The target was a phage tail assembly chaperone from an unclassified Psychrobacillus, or possibly one domain of that protein.

Target sequence: MNLLKKLLSTDLNVTKQVYIKRLDAVLTVKGITSSEFEEIQERATYYQGKGNKKTKKFEALQASHMTIAKCLIEPNLNNKEVLDAKSVEEGWQAVSKLFLPGEQELLETAIGECSGFVDGEVNTEEGVEEIKN

Starting minibinder sequence: MSIEERINELLEEAGEIGSEAGNVSSPEEFDELRRKKRRIKEEVAALVAQVPSDDEDLLIYIRWKVFLINYLLRGLN

All structures and binding effects described here were computational predictions, with no experimental measurement behind them.

Per the model, S19W/I60S moved binding downward relative to the starting design, which remained the current lead. Binder S19 in helix 1 had rested against target K56, and binder I60 in helix 3 against target T109 and E113. The variant could not be placed reliably on the target. Tryptophan may have crowded one site, or serine may have left too little nonpolar surface at the other.

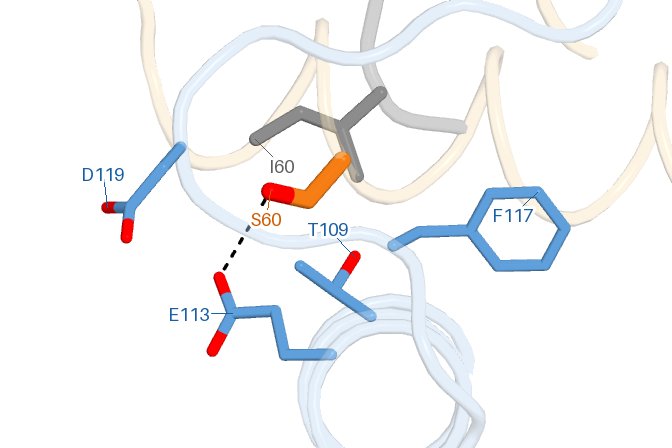
I60S is shown with target T109, E113, F117 and D119, with the old side chain gray, the new one orange and target residues blue. Throughout, dashed lines are the polar contacts of just the one model drawn; a bond that most other predictions lack is treated as absent in the text.

The binder with E16N was predicted to outbind the current lead by a wide margin, and replaced it. Like the glutamate before it, the asparagine in helix 1 lay against target K57, but it also hydrogen-bonded to the backbone of target F58. Binder E20 additionally gained contact with target T55 and a hydrogen bond to the K56 backbone. A short, neutral amide probably suited the exposed backbone of this target strand.

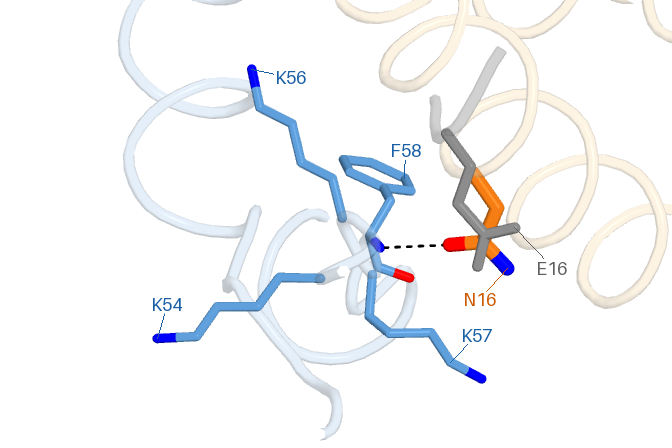
E16N is shown with target K54, K56, K57 and F58.

In the computational screen, G15A/E20S was predicted to weaken binding sharply and was discarded. Binder G15 had only grazed target F58, while binder E20 had engaged target T55 and K56. No dependable bound structure emerged. An added methyl group might have obstructed the approach of helix 1, or serine might have been too short to replace glutamate, but the causes could not be separated.

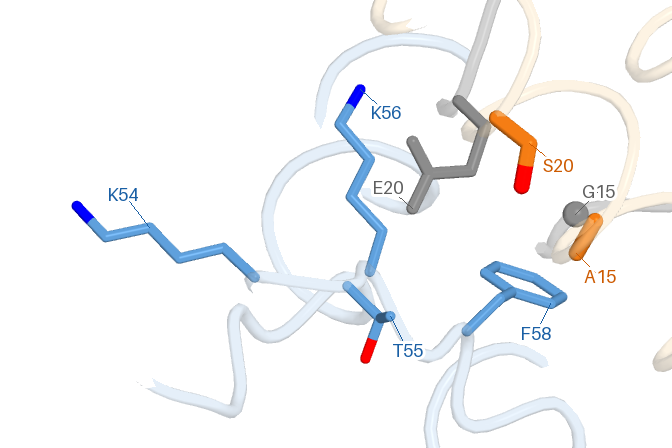
G15A/E20S is shown with target K54, T55, K56 and F58.

Modelled binding rose with S19A/N23D, which became the current lead. Binder A19 kept the contact that serine had made with target K56. Binder N23 had hardly reached target Y47 and K56, whereas D23 lay against K56 and formed a salt bridge with it. A small nonpolar group and a carboxylate plausibly complemented the lysine's stem and charged tip, although neither mutation could be credited alone. The gain came despite binder E20 losing its contacts with this strand.

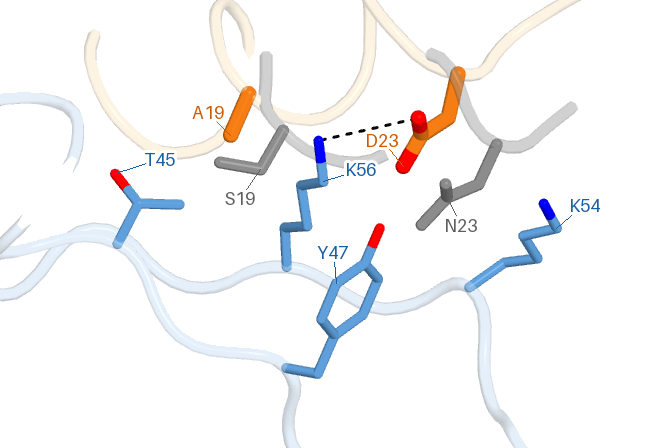
S19A/N23D is shown with target T45, Y47, K54 and K56.

The binder with A45L roughly matched the current lead in predicted binding and was not kept. Binder A45 in helix 2 had made no consistent target contact. Leucine reached T124 in a target loop, and binder I60 picked up target G112 and F117. The extra contact evidently did not translate into an advantage.

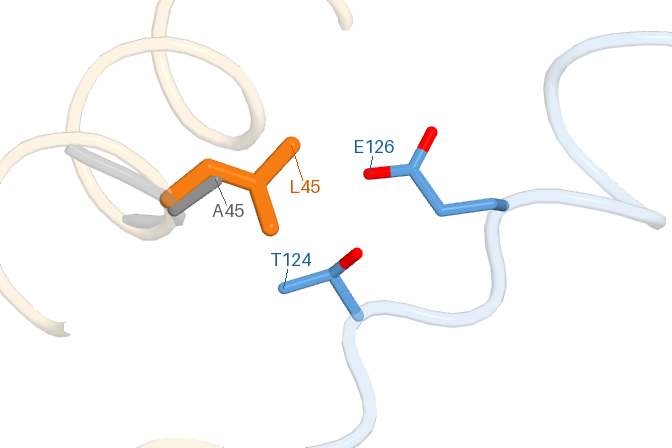
A45L is shown with target T124 and E126.

I60R/R63F was predicted to weaken binding, so the current lead stayed. Binder R60 formed salt bridges with target E113 and D119 and still touched T109, but lost isoleucine's contact with V118. Binder R63 had lain against target F117 and D119 and hydrogen-bonded to the V118 backbone; phenylalanine met target T124 and G127 instead. The new charge pairs apparently could not repay the lost packing and backbone bonding in this part of helix 3.

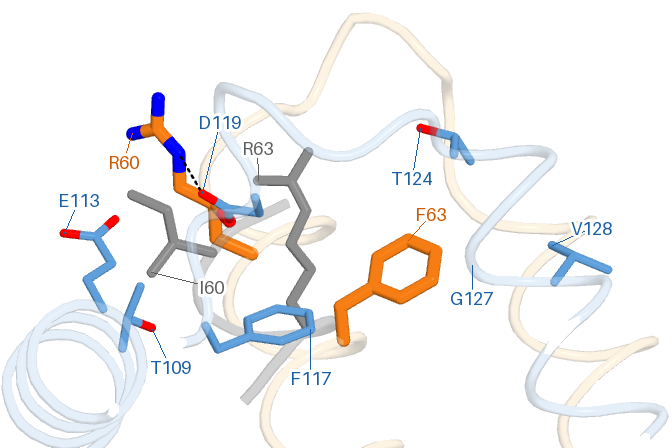
I60R/R63F is shown with target T109, E113, F117, D119, T124, G127 and V128.

Per the model, L11Y/E12Q moved binding strongly upward, and this variant became the current lead. In helix 1, binder L11 had only brushed target F58, whereas tyrosine packed against F58 and A60 and hydrogen-bonded to target Q41. Binder E12 had sat near the similarly charged target E59. Glutamine removed that likely repulsion, kept the contact with target A60 and hydrogen-bonded to the F58 and A60 backbone. Binder I60 also gained target G112 and F117, while the salt bridge from binder D23 disappeared. Both mutations made chemical sense, but the pair did not reveal their individual shares.

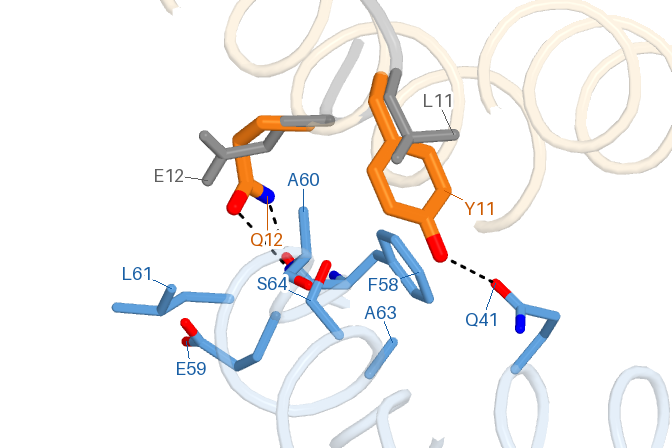
L11Y/E12Q is shown with target Q41, F58, E59, A60, L61, A63 and S64.

The binder with Q12M/I60M was predicted to fall far short of the current lead and was dropped. Binder M12 still touched target A60, but without an amide it lost glutamine's backbone hydrogen bonds. Binder M60 kept most of isoleucine's neighbors, though not target G112. The binder also shifted on the target, losing the bond between its Y11 and target Q41, so the damage may have spread beyond the mutated sites.

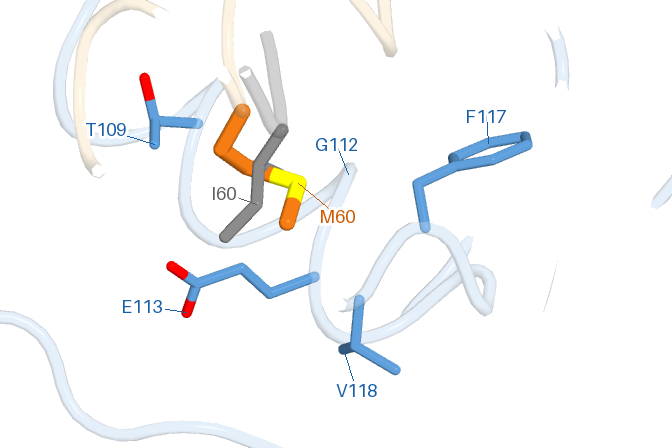
I60M is shown with target T109, G112, E113, F117 and V118.

The screen predicted essentially unchanged binding for A49Q, which was not adopted. Neither alanine nor glutamine at this helix 2 position made lasting contact with the target, so the new amide had no apparent partner there.

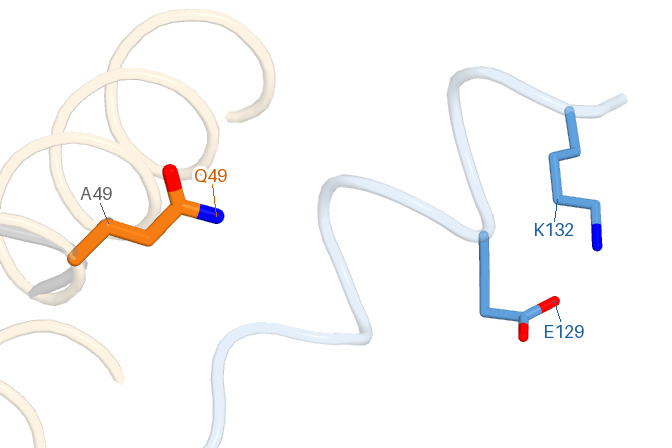
A49Q is shown with target E129 and K132.

With D57G/I60V, computed binding moved neither up nor down appreciably, and the current lead stood. Glycine gave up most of the contact between binder D57 and target T109. Binder V60, however, retained all of isoleucine's partners: target T109, G112, E113, F117 and V118. Both valine and isoleucine branch at the beta carbon, and that compact shape may have fitted this spot where a target helix meets a loop.

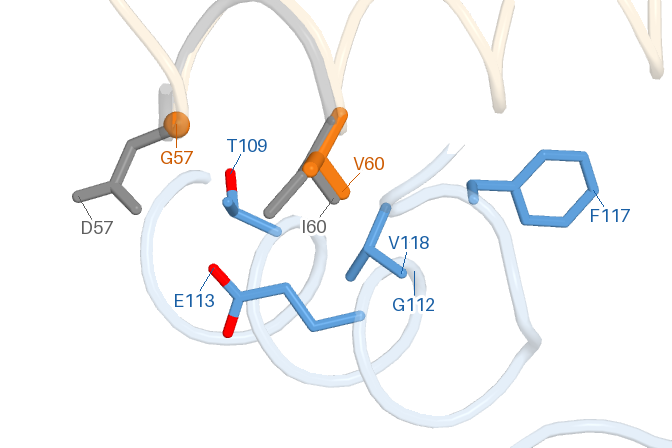
D57G/I60V is shown with target T109, G112, E113, F117 and V118.

The binder with D23L was predicted to match the current lead and was set aside. By this stage, binder D23 made only glancing contact with target Y47 and K56. Leucine packed against target T55 and K56 instead. That a nonpolar residue served equally well suggested that this lead did not depend on a negative charge here.

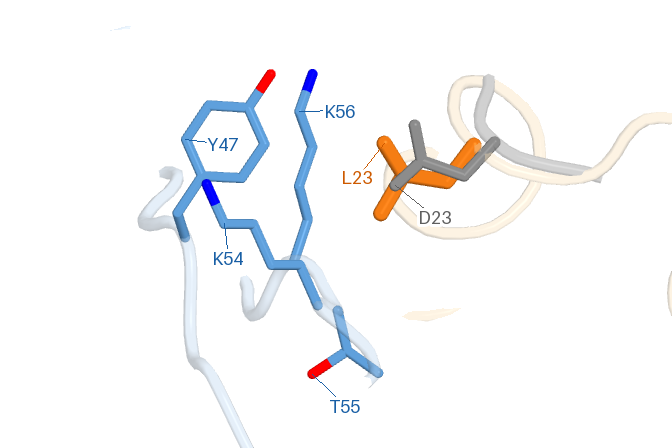
D23L is shown with target Y47, K54, T55 and K56.

In the screen, I60M/N70T was predicted to weaken binding and was rejected. Binder M60 lost isoleucine's contacts with target G112 and V118. Further along helix 3, binder N70 had hydrogen-bonded to the backbone of target N123, whereas threonine found no stable partner. As in the earlier M60 variant, the binder shifted and its Y11 lost the bond to target Q41. The repetition cast suspicion on methionine, without clearing N70T.

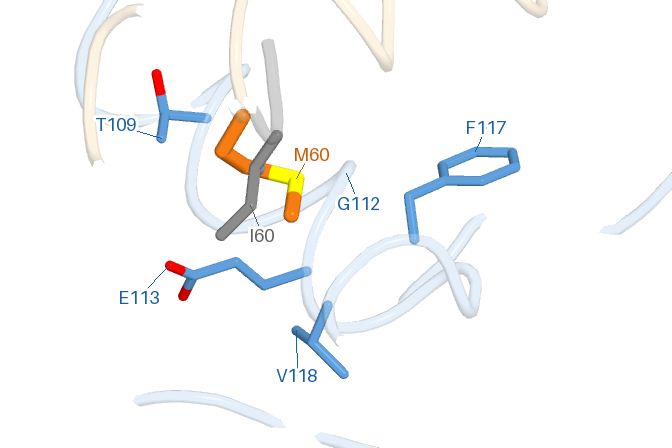
I60M is shown with target T109, G112, E113, F117 and V118.

Modelled binding dropped steeply with Y11S, leaving the current lead in place. Serine scarcely reached target F58 and A60 and made no hydrogen bond to target Q41. Binder I60 also lost target G112 and F117. This single mutation isolated the importance of binder Y11: a hydroxyl alone was not enough, probably because the ring both supplied packing and carried that hydroxyl to its partner.

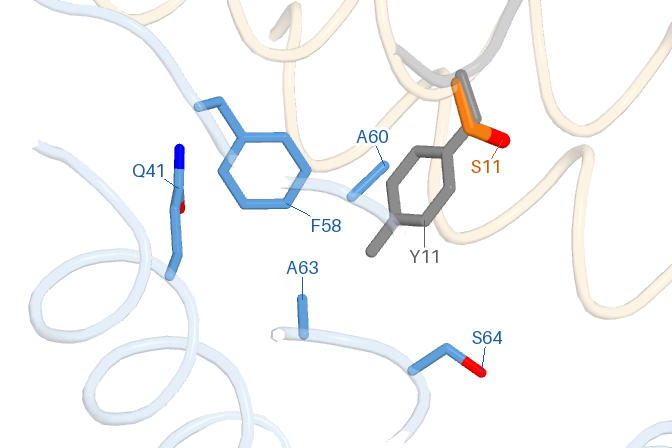
Y11S is shown with target Q41, F58, A60, A63 and S64.

The binder with A19I/I60L greatly underperformed the current lead in the predictions and was not retained. Binder I19 touched target T45 as well as K56, but binder L60 kept only target T109 from isoleucine's broad patch. The binder moved, and hydrogen bonds from its Y11 to target Q41 and its Q12 to target F58 were lost. Leucine differs from isoleucine only in branching, so shape at position 60 may have mattered, although extra bulk at position 19 could also have displaced the binder.

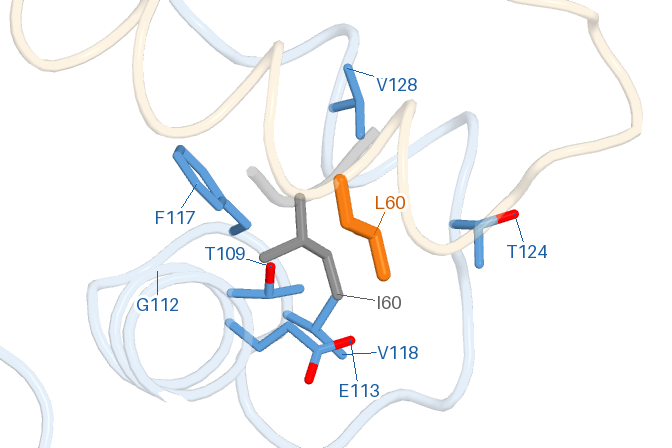
I60L is shown with target T109, G112, E113, F117, V118, T124 and V128.

K37V/D54N was predicted to leave binding about the same and was not carried forward. Binder K37 in helix 2 had only skimmed target E125, and valine made no regular contact. Binder position 54, in a loop, engaged the target with neither side chain. Binder N70 lost its bond to the target N123 backbone at no evident cost, suggesting that this bond was dispensable.

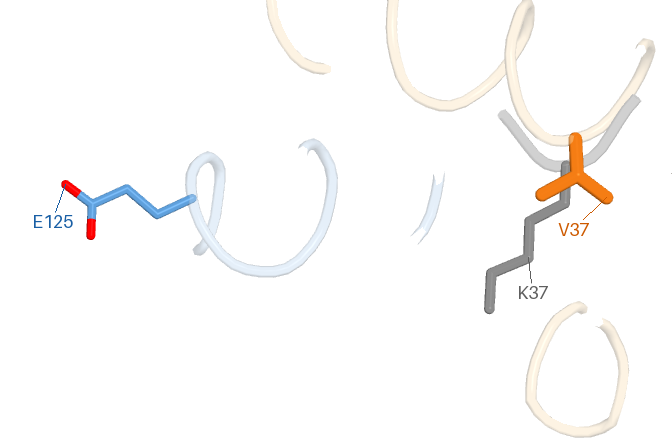
K37V is shown with target E125.

Per the model, V51A/S53L lowered binding, and the current lead was kept. Neither of these binder loop positions contacted the target consistently, before or after mutation. Binder W64 lost its packing against target E108, perhaps an indirect effect of altering the loop before helix 3, but the contacts did not clearly explain the decline.

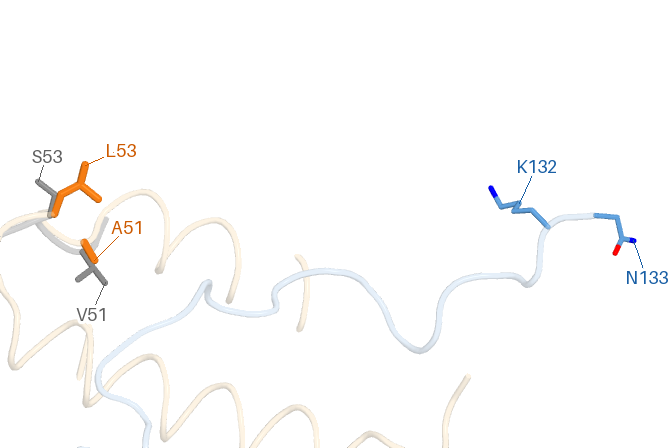
V51A/S53L is shown with target K132 and N133.

The binder with D23E/D54N was on a par with the current lead in predicted binding and did not replace it. Binder N54 again stayed out of contact. Binder E23, longer than aspartate, packed against target Y47 and K56, hydrogen-bonded to the tyrosine and formed a salt bridge with the lysine. Such polar contacts at the edge of an interface compete with water, which may explain why they brought no net benefit.

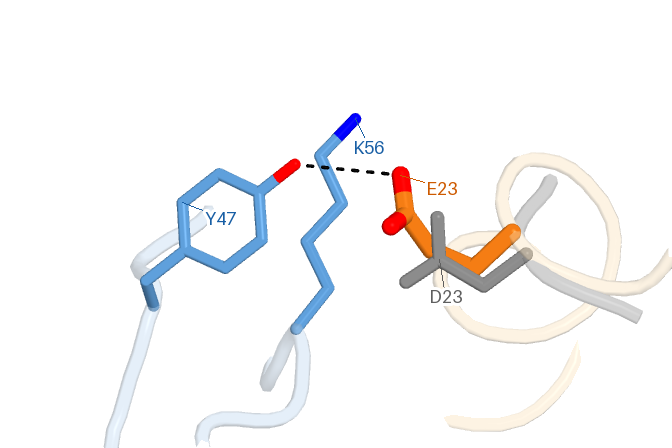
D23E is shown with target Y47 and K56.

The screen predicted little change in binding for L59I, and it was passed over. Binder L59 in helix 3 had lacked a steady partner, and isoleucine only grazed target V122. Binder R63, V66 and N70 lost contacts with target G120, V122 and N123, respectively, suggesting that this part of the target loop tolerated some loosening.

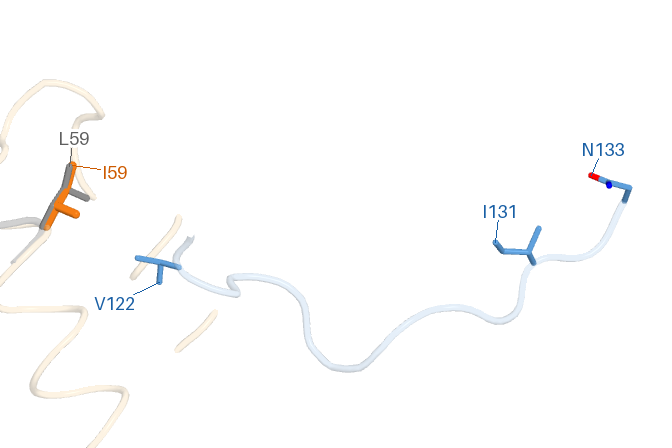
L59I is shown with target V122, I131 and N133.

After R63Q, computed binding stayed about level, so the current lead was retained. Binder R63 had packed against target F117 and D119 and hydrogen-bonded to the backbone of F117, V118 and G120. Glutamine preserved the bonds to V118 and G120 and packed against F117 and V122. Together with the earlier phenylalanine variant, this suggested that donating hydrogen bonds mattered more here than carrying a positive charge.

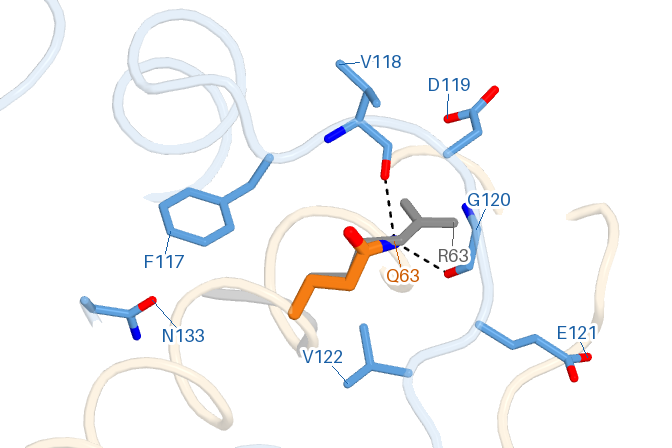
R63Q is shown with target F117, V118, D119, G120, E121, V122 and N133.

The best design overall carried L11Y/E12Q/E16N/S19A/N23D, all in helix 1. It was predicted to bind far better than the starting design, with a confidently modelled interface.

Final sequence: MSIEERINELYQEAGNIGAEAGDVSSPEEFDELRRKKRRIKEEVAALVAQVPSDDEDLLIYIRWKVFLINYLLRGLN

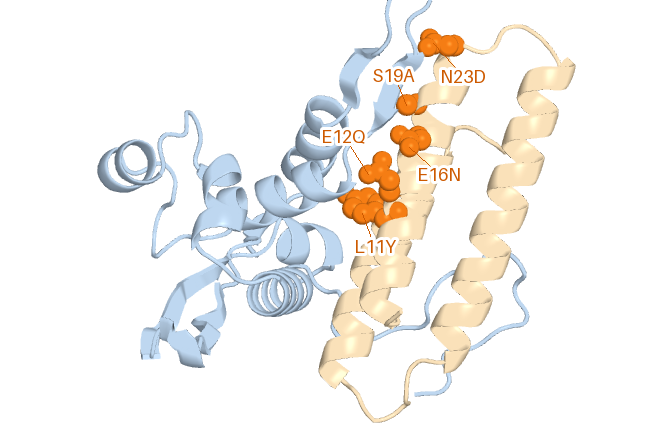
The whole final complex is shown with the target pale blue, the binder pale orange and side chains that differ from the start as orange spheres.

For this target, the predictions favored a helix 1 that combined aromatic packing with backbone hydrogen bonding. That meant tyrosine at binder position 11, against target F58 and A60 and bonded to Q41, and neutral amides at binder positions 12 and 16, facing the backbone around target F58. Small residues at binder positions 15 and 19 appeared safest, though larger ones were tried only alongside other mutations. Binder position 23 accepted acidic or nonpolar side chains.

In helix 3, the predictions favored isoleucine or valine at binder position 60, against target T109, G112, E113, F117 and V118, and a hydrogen-bond donor such as arginine or glutamine at binder position 63. Binder W64, F67, Y71 and L72 covered a surface including target I32, F37, F58 and F117, while binder K65 paired with target E108. These residues were never mutated, so their roles were inferred from the structures alone.

The predictions argued against shrinking binder Y11 and, less conclusively, against an acid or methionine at position 12, phenylalanine at 63, the paired loop mutations at 51 and 53, and serine, arginine, methionine or leucine at 60. Adding contacts at the periphery brought little predicted benefit to a design whose main anchors were already in place.